Substitutions in a minibinder against a DUF192 domain-containing protein

The target was a DUF192 domain-containing protein from Paracoccaceae.

Target sequence: MNRYSAILAAFVCFMGSISAADCNEGHVHLSGPWGSAKFQVEVMDDEAERARGMMNRPQLAKFSAMLFVYERERILSFWMKNTLIGLDILFFDSAGRLVNIRADALPGDETPLRSTGPAQYVLEINAGLSSALKMGPDTVLSHSRLAVDEKTPGCV

Starting minibinder sequence: QNFSKELIKLGQKADDAPIVINQNPETIDFLASLLDPEGKPAYIFSTEPIKEEKKEKLIKAGYKVVDGLSLEEISEYIEKNLR

Computed backbone of the complex, before any changes:
Amino acid sequence: MNRYSAILAAFVCFMGSISAADCNEGHVHLSGPWGSAKFQVEVMDDEAERARGMMNRPQLAKFSAMLFVYERERILSFWMKNTLIGLDILFFDSAGRLVNIRADALPGDETPLRSTGPAQYVLEINAGLSSALKMGPDTVLSHSRLAVDEKTPGCV
Amino acid sequence: QNFSKELIKLGQKADDAPIVINQNPETIDFLASLLDPEGKPAYIFSTEPIKEEKKEKLIKAGYKVVDGLSLEEISEYIEKNLR
Repeated sequence: MNRYSAILAAFVCFMGSISAADCNEGHVHLSGPWGSAKFQVEVMDDEAERARGMMNRPQLAKFSAMLFVYERERILSFWMKNTLIGLDILFFDSAGRLVNIRADALPGDETPLRSTGPAQYVLEINAGLSSALKMGPDTVLSHSRLAVDEKTPGCV
Repeated sequence: QNFSKELIKLGQKADDAPIVINQNPETIDFLASLLDPEGKPAYIFSTEPIKEEKKEKLIKAGYKVVDGLSLEEISEYIEKNLR
């Protein structure tokens, strides 16, 4: 027990084999009345990573996503400069609740795409997927980087 | 609210496989049109039966399709096949 407890403590931000439900940083979950979808995710959590994002990437797998993490809520502005594929850009508040979606963002379009309210997390997914899955305002994002409580689990 | 937490837990049980738990059969045609040349197989679970014609399109697009299962049955499927 104690040896495993030390290992589990070391794995708080780590993917690993543990007896408790895994806090898998490589996946993000979206859910709502429409159902749920699990995406494989790459996390962008510093200024350079966030500025680069999906730039110059020729494709994004069907259920792969890019998660942008900010230190606090703010009005966020995104664009499609140097972006080769269409994206849906989803803005989430600090609790992982959907703020708004900028759907069908066009490759190369430098027009700013802003959150309609304070957001702390942004998810980029393949264009059209949010509409196809009928993602509405009750959509919730779950990932290990979100603050955890009973109503908005960042991790299992 | 509680079903969302349960759906998230189902997806977390599976290894790296992408999972969609679909309660809207209208998503099928769009999902079949997504390009995924290097992606891993993705699972589409549906509590409603999917028409065979549409299921064939999804299989051709590289999805694993499991339909007509209750959430409990989906959980059992994942435990048996995806862990």

All structures and binding effects described here were predicted by computation, and none was measured in the laboratory.

Trial 1. T27→S and L34→M made the binder bind better than the starting design in the prediction. Loop residue L34 had rested against target K62 and L129. The longer, more flexible methionine kept both contacts, reached target N126 and formed a backbone hydrogen bond with K62. S27, in another loop, retained target A132 but lost L133. The pose also shifted, and neither substitution could be credited alone. This variant became the template, the best design so far, on which the next trial was built.

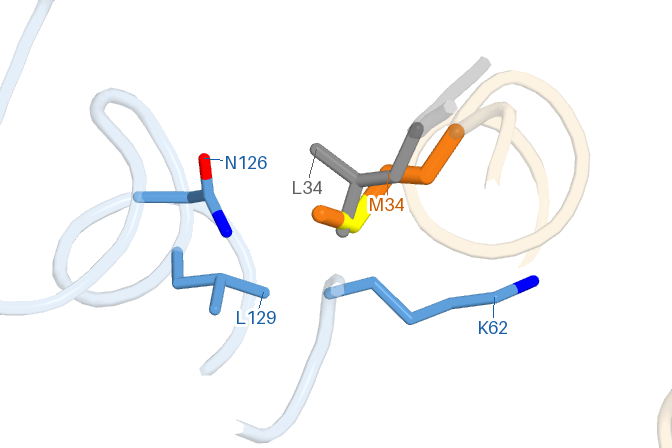
Binder L34→M beside target K62, N126 and L129, with the old side chain in gray, the new one in orange and target residues in blue. Only one of the repeated predictions is pictured each time, with dashes for its possible hydrogen bonds; the text follows the consensus of the predictions, so the two can differ.

Trial 2. After I8→Y, D16→Q and M34→Y, predicted binding was worse than that of the template. I8 in helix 1 had contacted target H29, S31, S142 and V156, while loop residue D16 had engaged target H27 and Q40, and M34 had lain against target K62, N126 and L129. The tyrosines may have been too bulky, but the variant could not be placed reliably on the target, so its contacts offered no explanation. The template was kept.

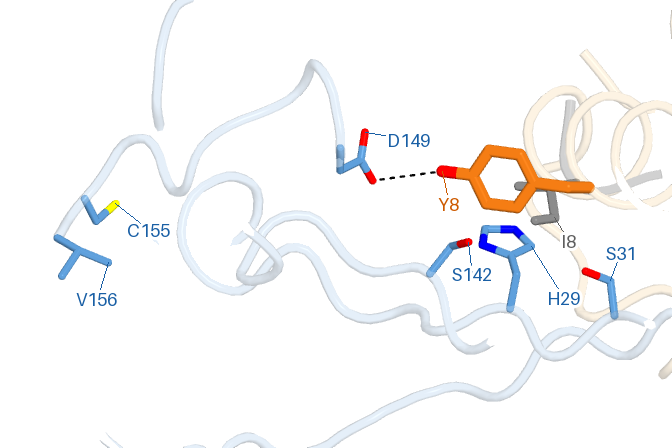
Binder I8→Y with target H29, S31, S142 and V156.

Trial 3. Adding Q12→E and N22→K was predicted to make binding tighter. In helix 1, Q12 had simply leaned on target H29. E12 contacted target C23, H27 and H29 and hydrogen-bonded to both histidines and the N24 backbone, consistent with a carboxylate finding a cluster of donors. In strand 1, N22 had only grazed target W34, whereas the longer lysine donated hydrogen bonds to the backbone of target W34 and L133. The pose shifted, and binder F30 lost contact with target G128 and L129. Both substitutions were carried forward.

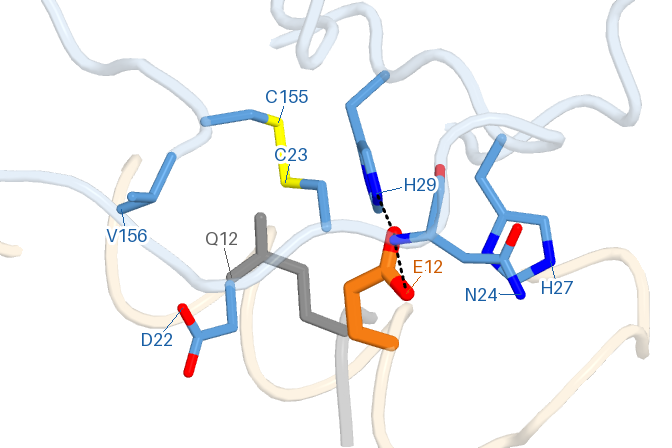
Binder Q12→E with target C23, N24, H27 and H29.

Trial 4. For F30→K, computed binding was up. This helix 2 position contacted target A132 both before and after, so the contacts did not explain the gain. The phenylalanine had already lost its other partners, and lysine may have better suited a partly exposed site, offering an aliphatic stem to the alanine and a charged tip to water. K30 entered the template.

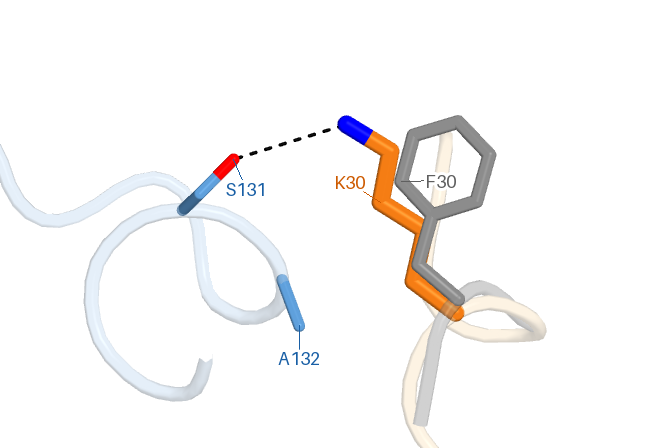
Binder F30→K with target S131 and A132.

Trial 5. For predicted binding, G11→L with E12→F was strongly detrimental. G11 in helix 1 had made a backbone hydrogen bond to target K38; L11 lacked it and touched target H29 instead. F12 lay against target H27, H29, S142 and C155 but could not reproduce the glutamate's hydrogen bonds, and binder L7 came away from target G35 and S36. The added nonpolar bulk apparently failed to make up for the lost polar bonds and close fit. Neither substitution was retained.

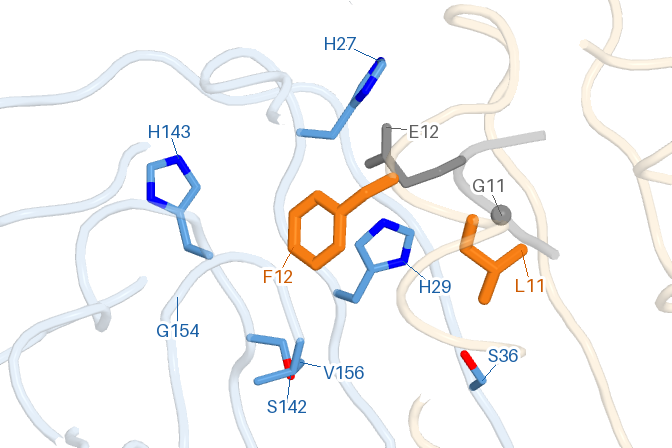
Binder G11→L and E12→F with target H27, H29, S36 and S142.

Trial 6. In silico, I21→T and Y63→I lowered affinity sharply. I21 in strand 1 had paired backbone to backbone with target S36, and loop residue Y63 had hydrogen-bonded to target K62 and contacted target F63. No dependable binding geometry emerged for the variant. Isoleucine lacks the tyrosine hydroxyl, and the more polar threonine might have weakened the packing that supports the strand, but both explanations remained conjecture. The template was unchanged.

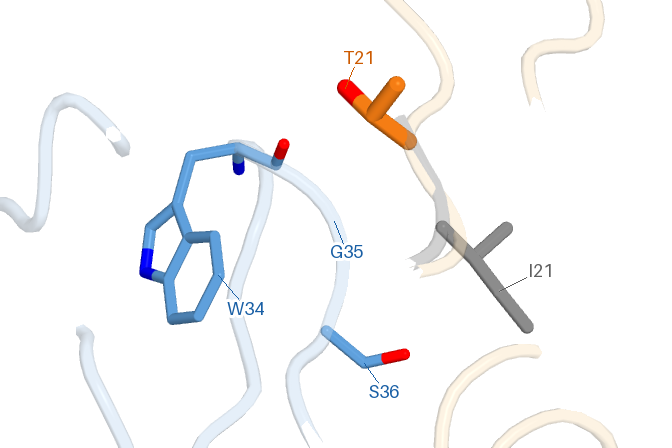
Binder I21→T, overlaid on the template's pose, with target W34, G35 and S36.

Trial 7. E12→M and E72→Q made the binder bind worse in the model. M12 touched only target H29, giving up the hydrogen bonds to N24, H27 and H29, and binder D15 lost its backbone hydrogen bond to target H27. Position 72 in helix 4 had no persistent target contact in either form, which made the loss of E12 the likelier cause. Both substitutions were discarded.

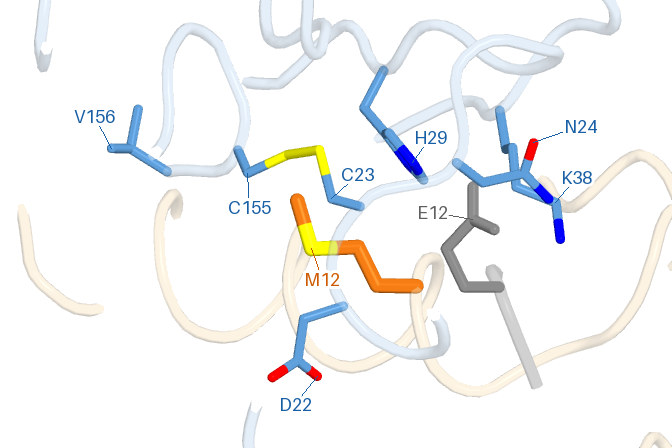
Binder E12→M with target C23, N24, H29 and K38.

Trial 8. After D15→G, P18→D and A42→V, modelled binding was better than that of the template. In the loop before strand 1, G15 kept the backbone hydrogen bond to target K38 but not that to H27. D18 preserved the proline's contact with target F63 and added a hydrogen bond to target Q40. In strand 2, V42 met target F63 as alanine had, perhaps covering the ring more fully, although binder Y63 lost its own contact with that ring. All three substitutions were carried forward, their separate contributions unresolved by this trial.

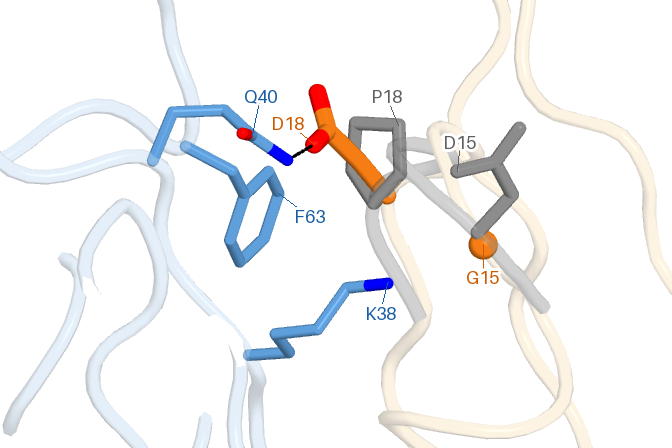
Binder D15→G and P18→D with target K38, Q40 and F63.

Trial 9. Adding S4→N, S33→D and E38→S was predicted to tighten binding. Position 4 in helix 1 exchanged contact with target P153 for contact with S31. Loop residue S38 brushed target A61, where the glutamate had had no lasting partner, and position 33 in helix 2 stayed off the interface. Binder L31 also gained a backbone hydrogen bond to target K62. These modest changes suggested an adjusted fit without identifying its cause. All three joined the template.

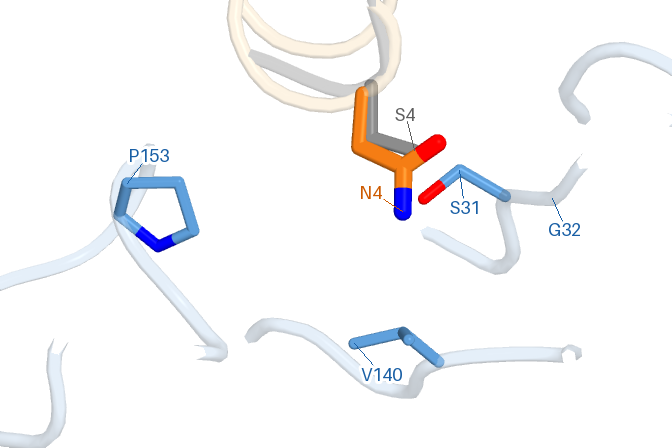
Binder S4→N with target S31, G32, V140 and P153.

Trial 10. For N4→A, I8→V and L35→F, computed binding was essentially flat. A4 retained only a marginal contact with target S31, and the shorter V8 kept target H29 while losing S142. Loop position 35 skimmed target K62 as either leucine or phenylalanine. This part of helix 1 seemed to tolerate smaller side chains, although opposing effects could have cancelled. The template was kept.

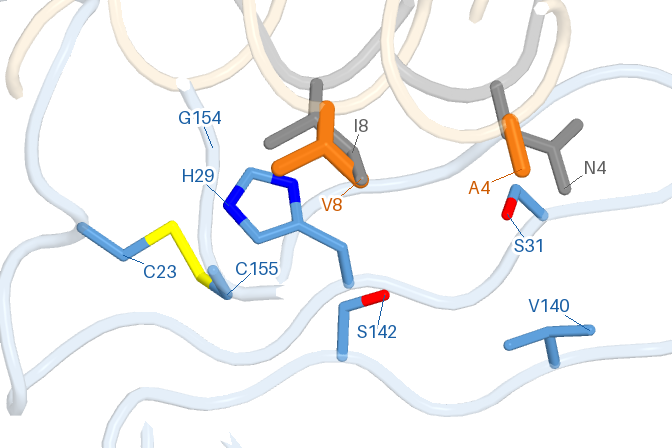
Binder N4→A and I8→V with target H29, S31, V140 and S142.

Trial 11. The combination of L7→F, K30→R and M34→R was detrimental to predicted binding. F7 in helix 1 added target S31 to its contacts with G35 and S36, and R30 gained a hydrogen bond to target S131. R34 formed a salt bridge with target D104 but lost L129 and the backbone hydrogen bond to K62. Binder L31 and D36 also lost their hydrogen bonds to target K62. Disruption around that lysine may have outweighed the new polar contacts, and the variant was dropped.

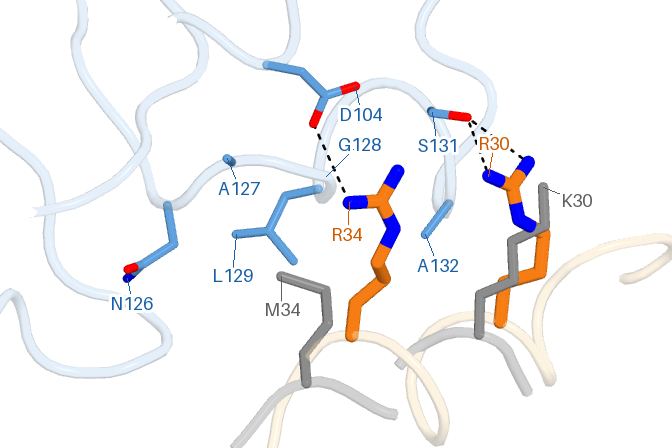
Binder K30→R and M34→R with target D104, G128, L129, S131 and A132.

Trial 12. In silico, D16→N left affinity about the same. Both side chains made only glancing contact with target H27, K38 and Q40, suggesting that the negative charge at this loop position contributed little. The template retained D16.

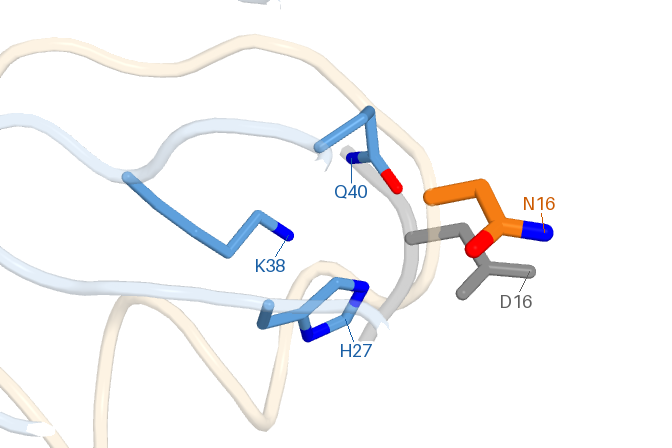
Binder D16→N with target H27, K38 and Q40.

Trial 13. E12→Q and K22→N, which restored the starting residues, made the binder bind worse in the prediction. Q12 touched target V156 instead of bonding to N24, H27 and H29, and N22 no longer hydrogen-bonded to the backbone of target W34 and L133. New contacts from binder V20, Q23 and S27 evidently did not compensate. The result agreed with trial 3, again without separating the two positions, and E12 and K22 stayed.

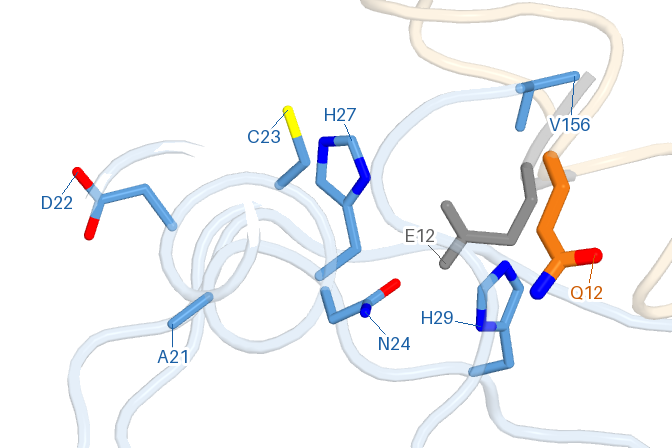
Binder E12→Q with target N24, H27, H29 and V156.

Trial 14. After G15→D, modelled binding was worse than that of the template. This reversal isolated one substitution from trial 8 and supported glycine in its own right. The backbone hydrogen bond to target K38 persisted, so the contacts did not account for the difference. Glycine may have accommodated the loop's conformation more easily, or avoided crowding negative charge beside binder D16 and D18. G15 was retained.

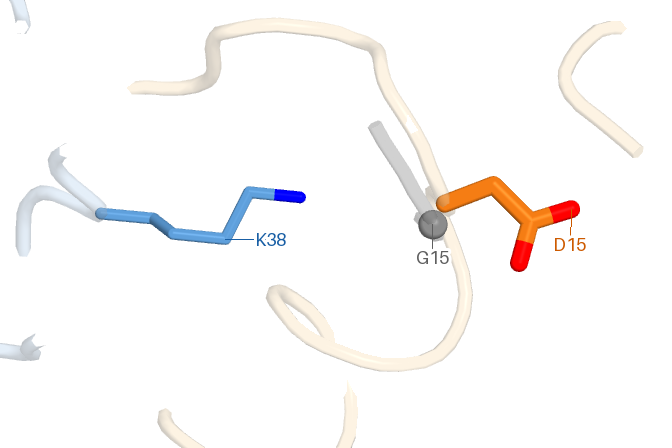
Binder G15→D with target K38.

Trial 15. Adding K5→W, D16→L and S38→T was predicted to make binding much weaker. W5 in helix 1 and T38 turned faint contacts with target P153 and A61, respectively, into fuller ones, while L16 remained peripheral. Elsewhere, binder E12 lost its packing against target H27, and binder L31 its backbone hydrogen bond to target K62. Extra bulk at the edges may have disturbed these interactions, but no single substitution could be blamed. None was kept.

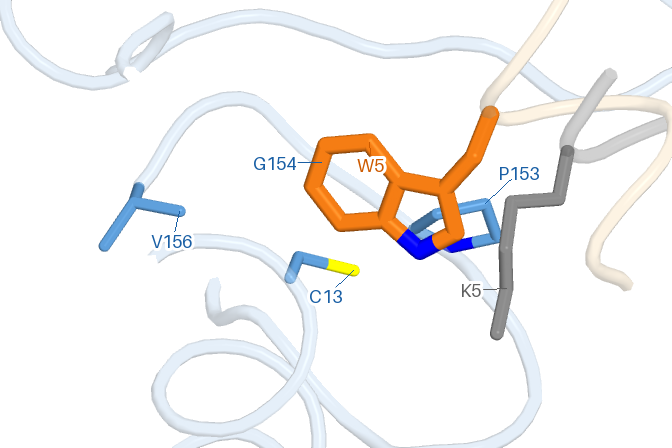
Binder K5→W with target P153, G154 and V156.

Trial 16. For L7→S and A17→D, computed binding was down sharply. L7 had covered target G35 and S36, whereas the small, polar serine only grazed target S31. Loop position 17 kept its backbone hydrogen bond to target K38, but binder E12 lost contact with target C23 and its hydrogen bonds to N24 and H27. Leucine may have helped seat helix 1, although another aspartate in an already acidic loop could also have been costly. The template was unchanged.

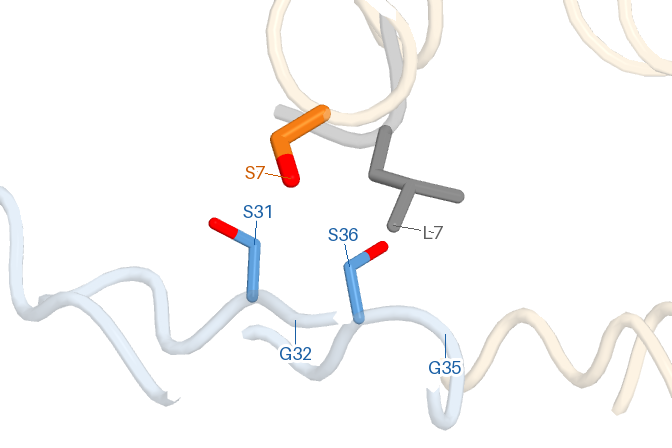
Binder L7→S with target S31, G32, G35 and S36.

Trial 17. For predicted binding, I21→F was detrimental. F21 preserved the backbone pairing with target S36 and added packing against it, but neighbouring binder K22 lost its hydrogen bonds to the backbone of target W34 and L133. The larger ring probably displaced the end of the strand, and new contacts from binder K22 and Q23 did not appear to offset this. I21 was retained.

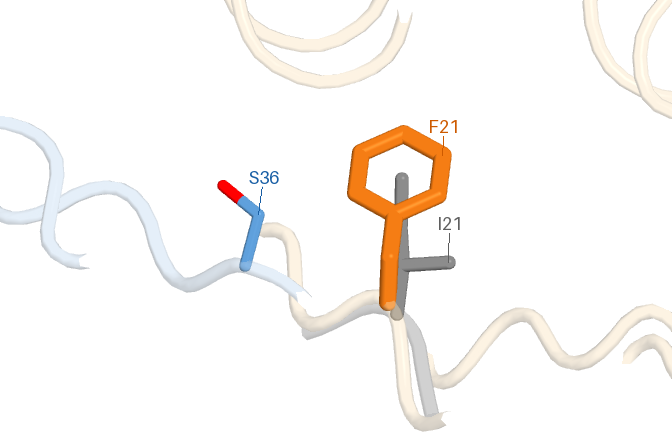
Binder I21→F with target S36.

The best design overall came from trial 9. It carried S4→N, Q12→E, D15→G, P18→D, N22→K, T27→S, F30→K, S33→D, L34→M, E38→S and A42→V. It was predicted to bind far better than the starting design, and its interface was modelled with confidence.

Final minibinder sequence: QNFNKELIKLGEKAGDADIVIKQNPESIDKLADMLDPSGKPVYIFSTEPIKEEKKEKLIKAGYKVVDGLSLEEISEYIEKNLR

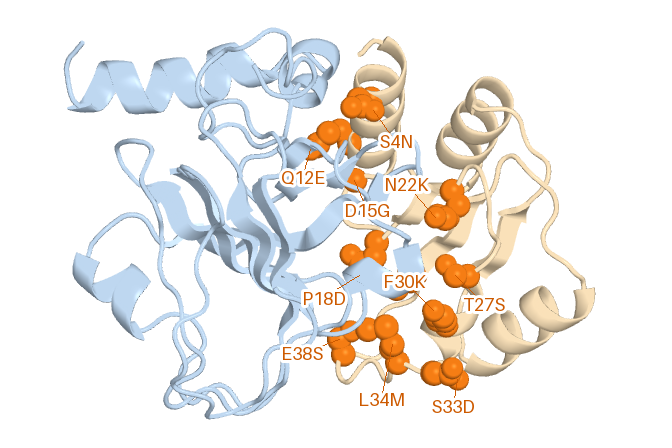
The final complex, with the target in pale blue, the binder in pale orange and side chains that differ from the start as orange spheres.

The predictions favored a binder whose backbone at I19, I21 and Q23 paired with target K38, S36 and W34, while its backbone at G11, G15 and A17 also engaged K38. Around this pairing, they favored glutamate at 12 for target N24, H27 and H29, together with lysine at 22 to reach the backbone of target W34 and L133. Single substitutions supported glycine over aspartate at 15, isoleucine over phenylalanine at 21 and lysine over phenylalanine at 30. Medium-sized nonpolar side chains supplied much of the packing, although none was tested alone: L7 against target G35 and S36, I8 against H29, V20 and V42 against F63, and M34 against G128 and L129.

The predictions disfavored variants that replaced E12 with a neutral residue, enlarged G11, made position 7 small and polar, or put tyrosine or arginine at 34, though each of these came with other substitutions. Additional contacts, even a salt bridge, did not improve predicted binding when the hydrogen bonds of binder E12 or K22, or those around target K62, were lost in exchange.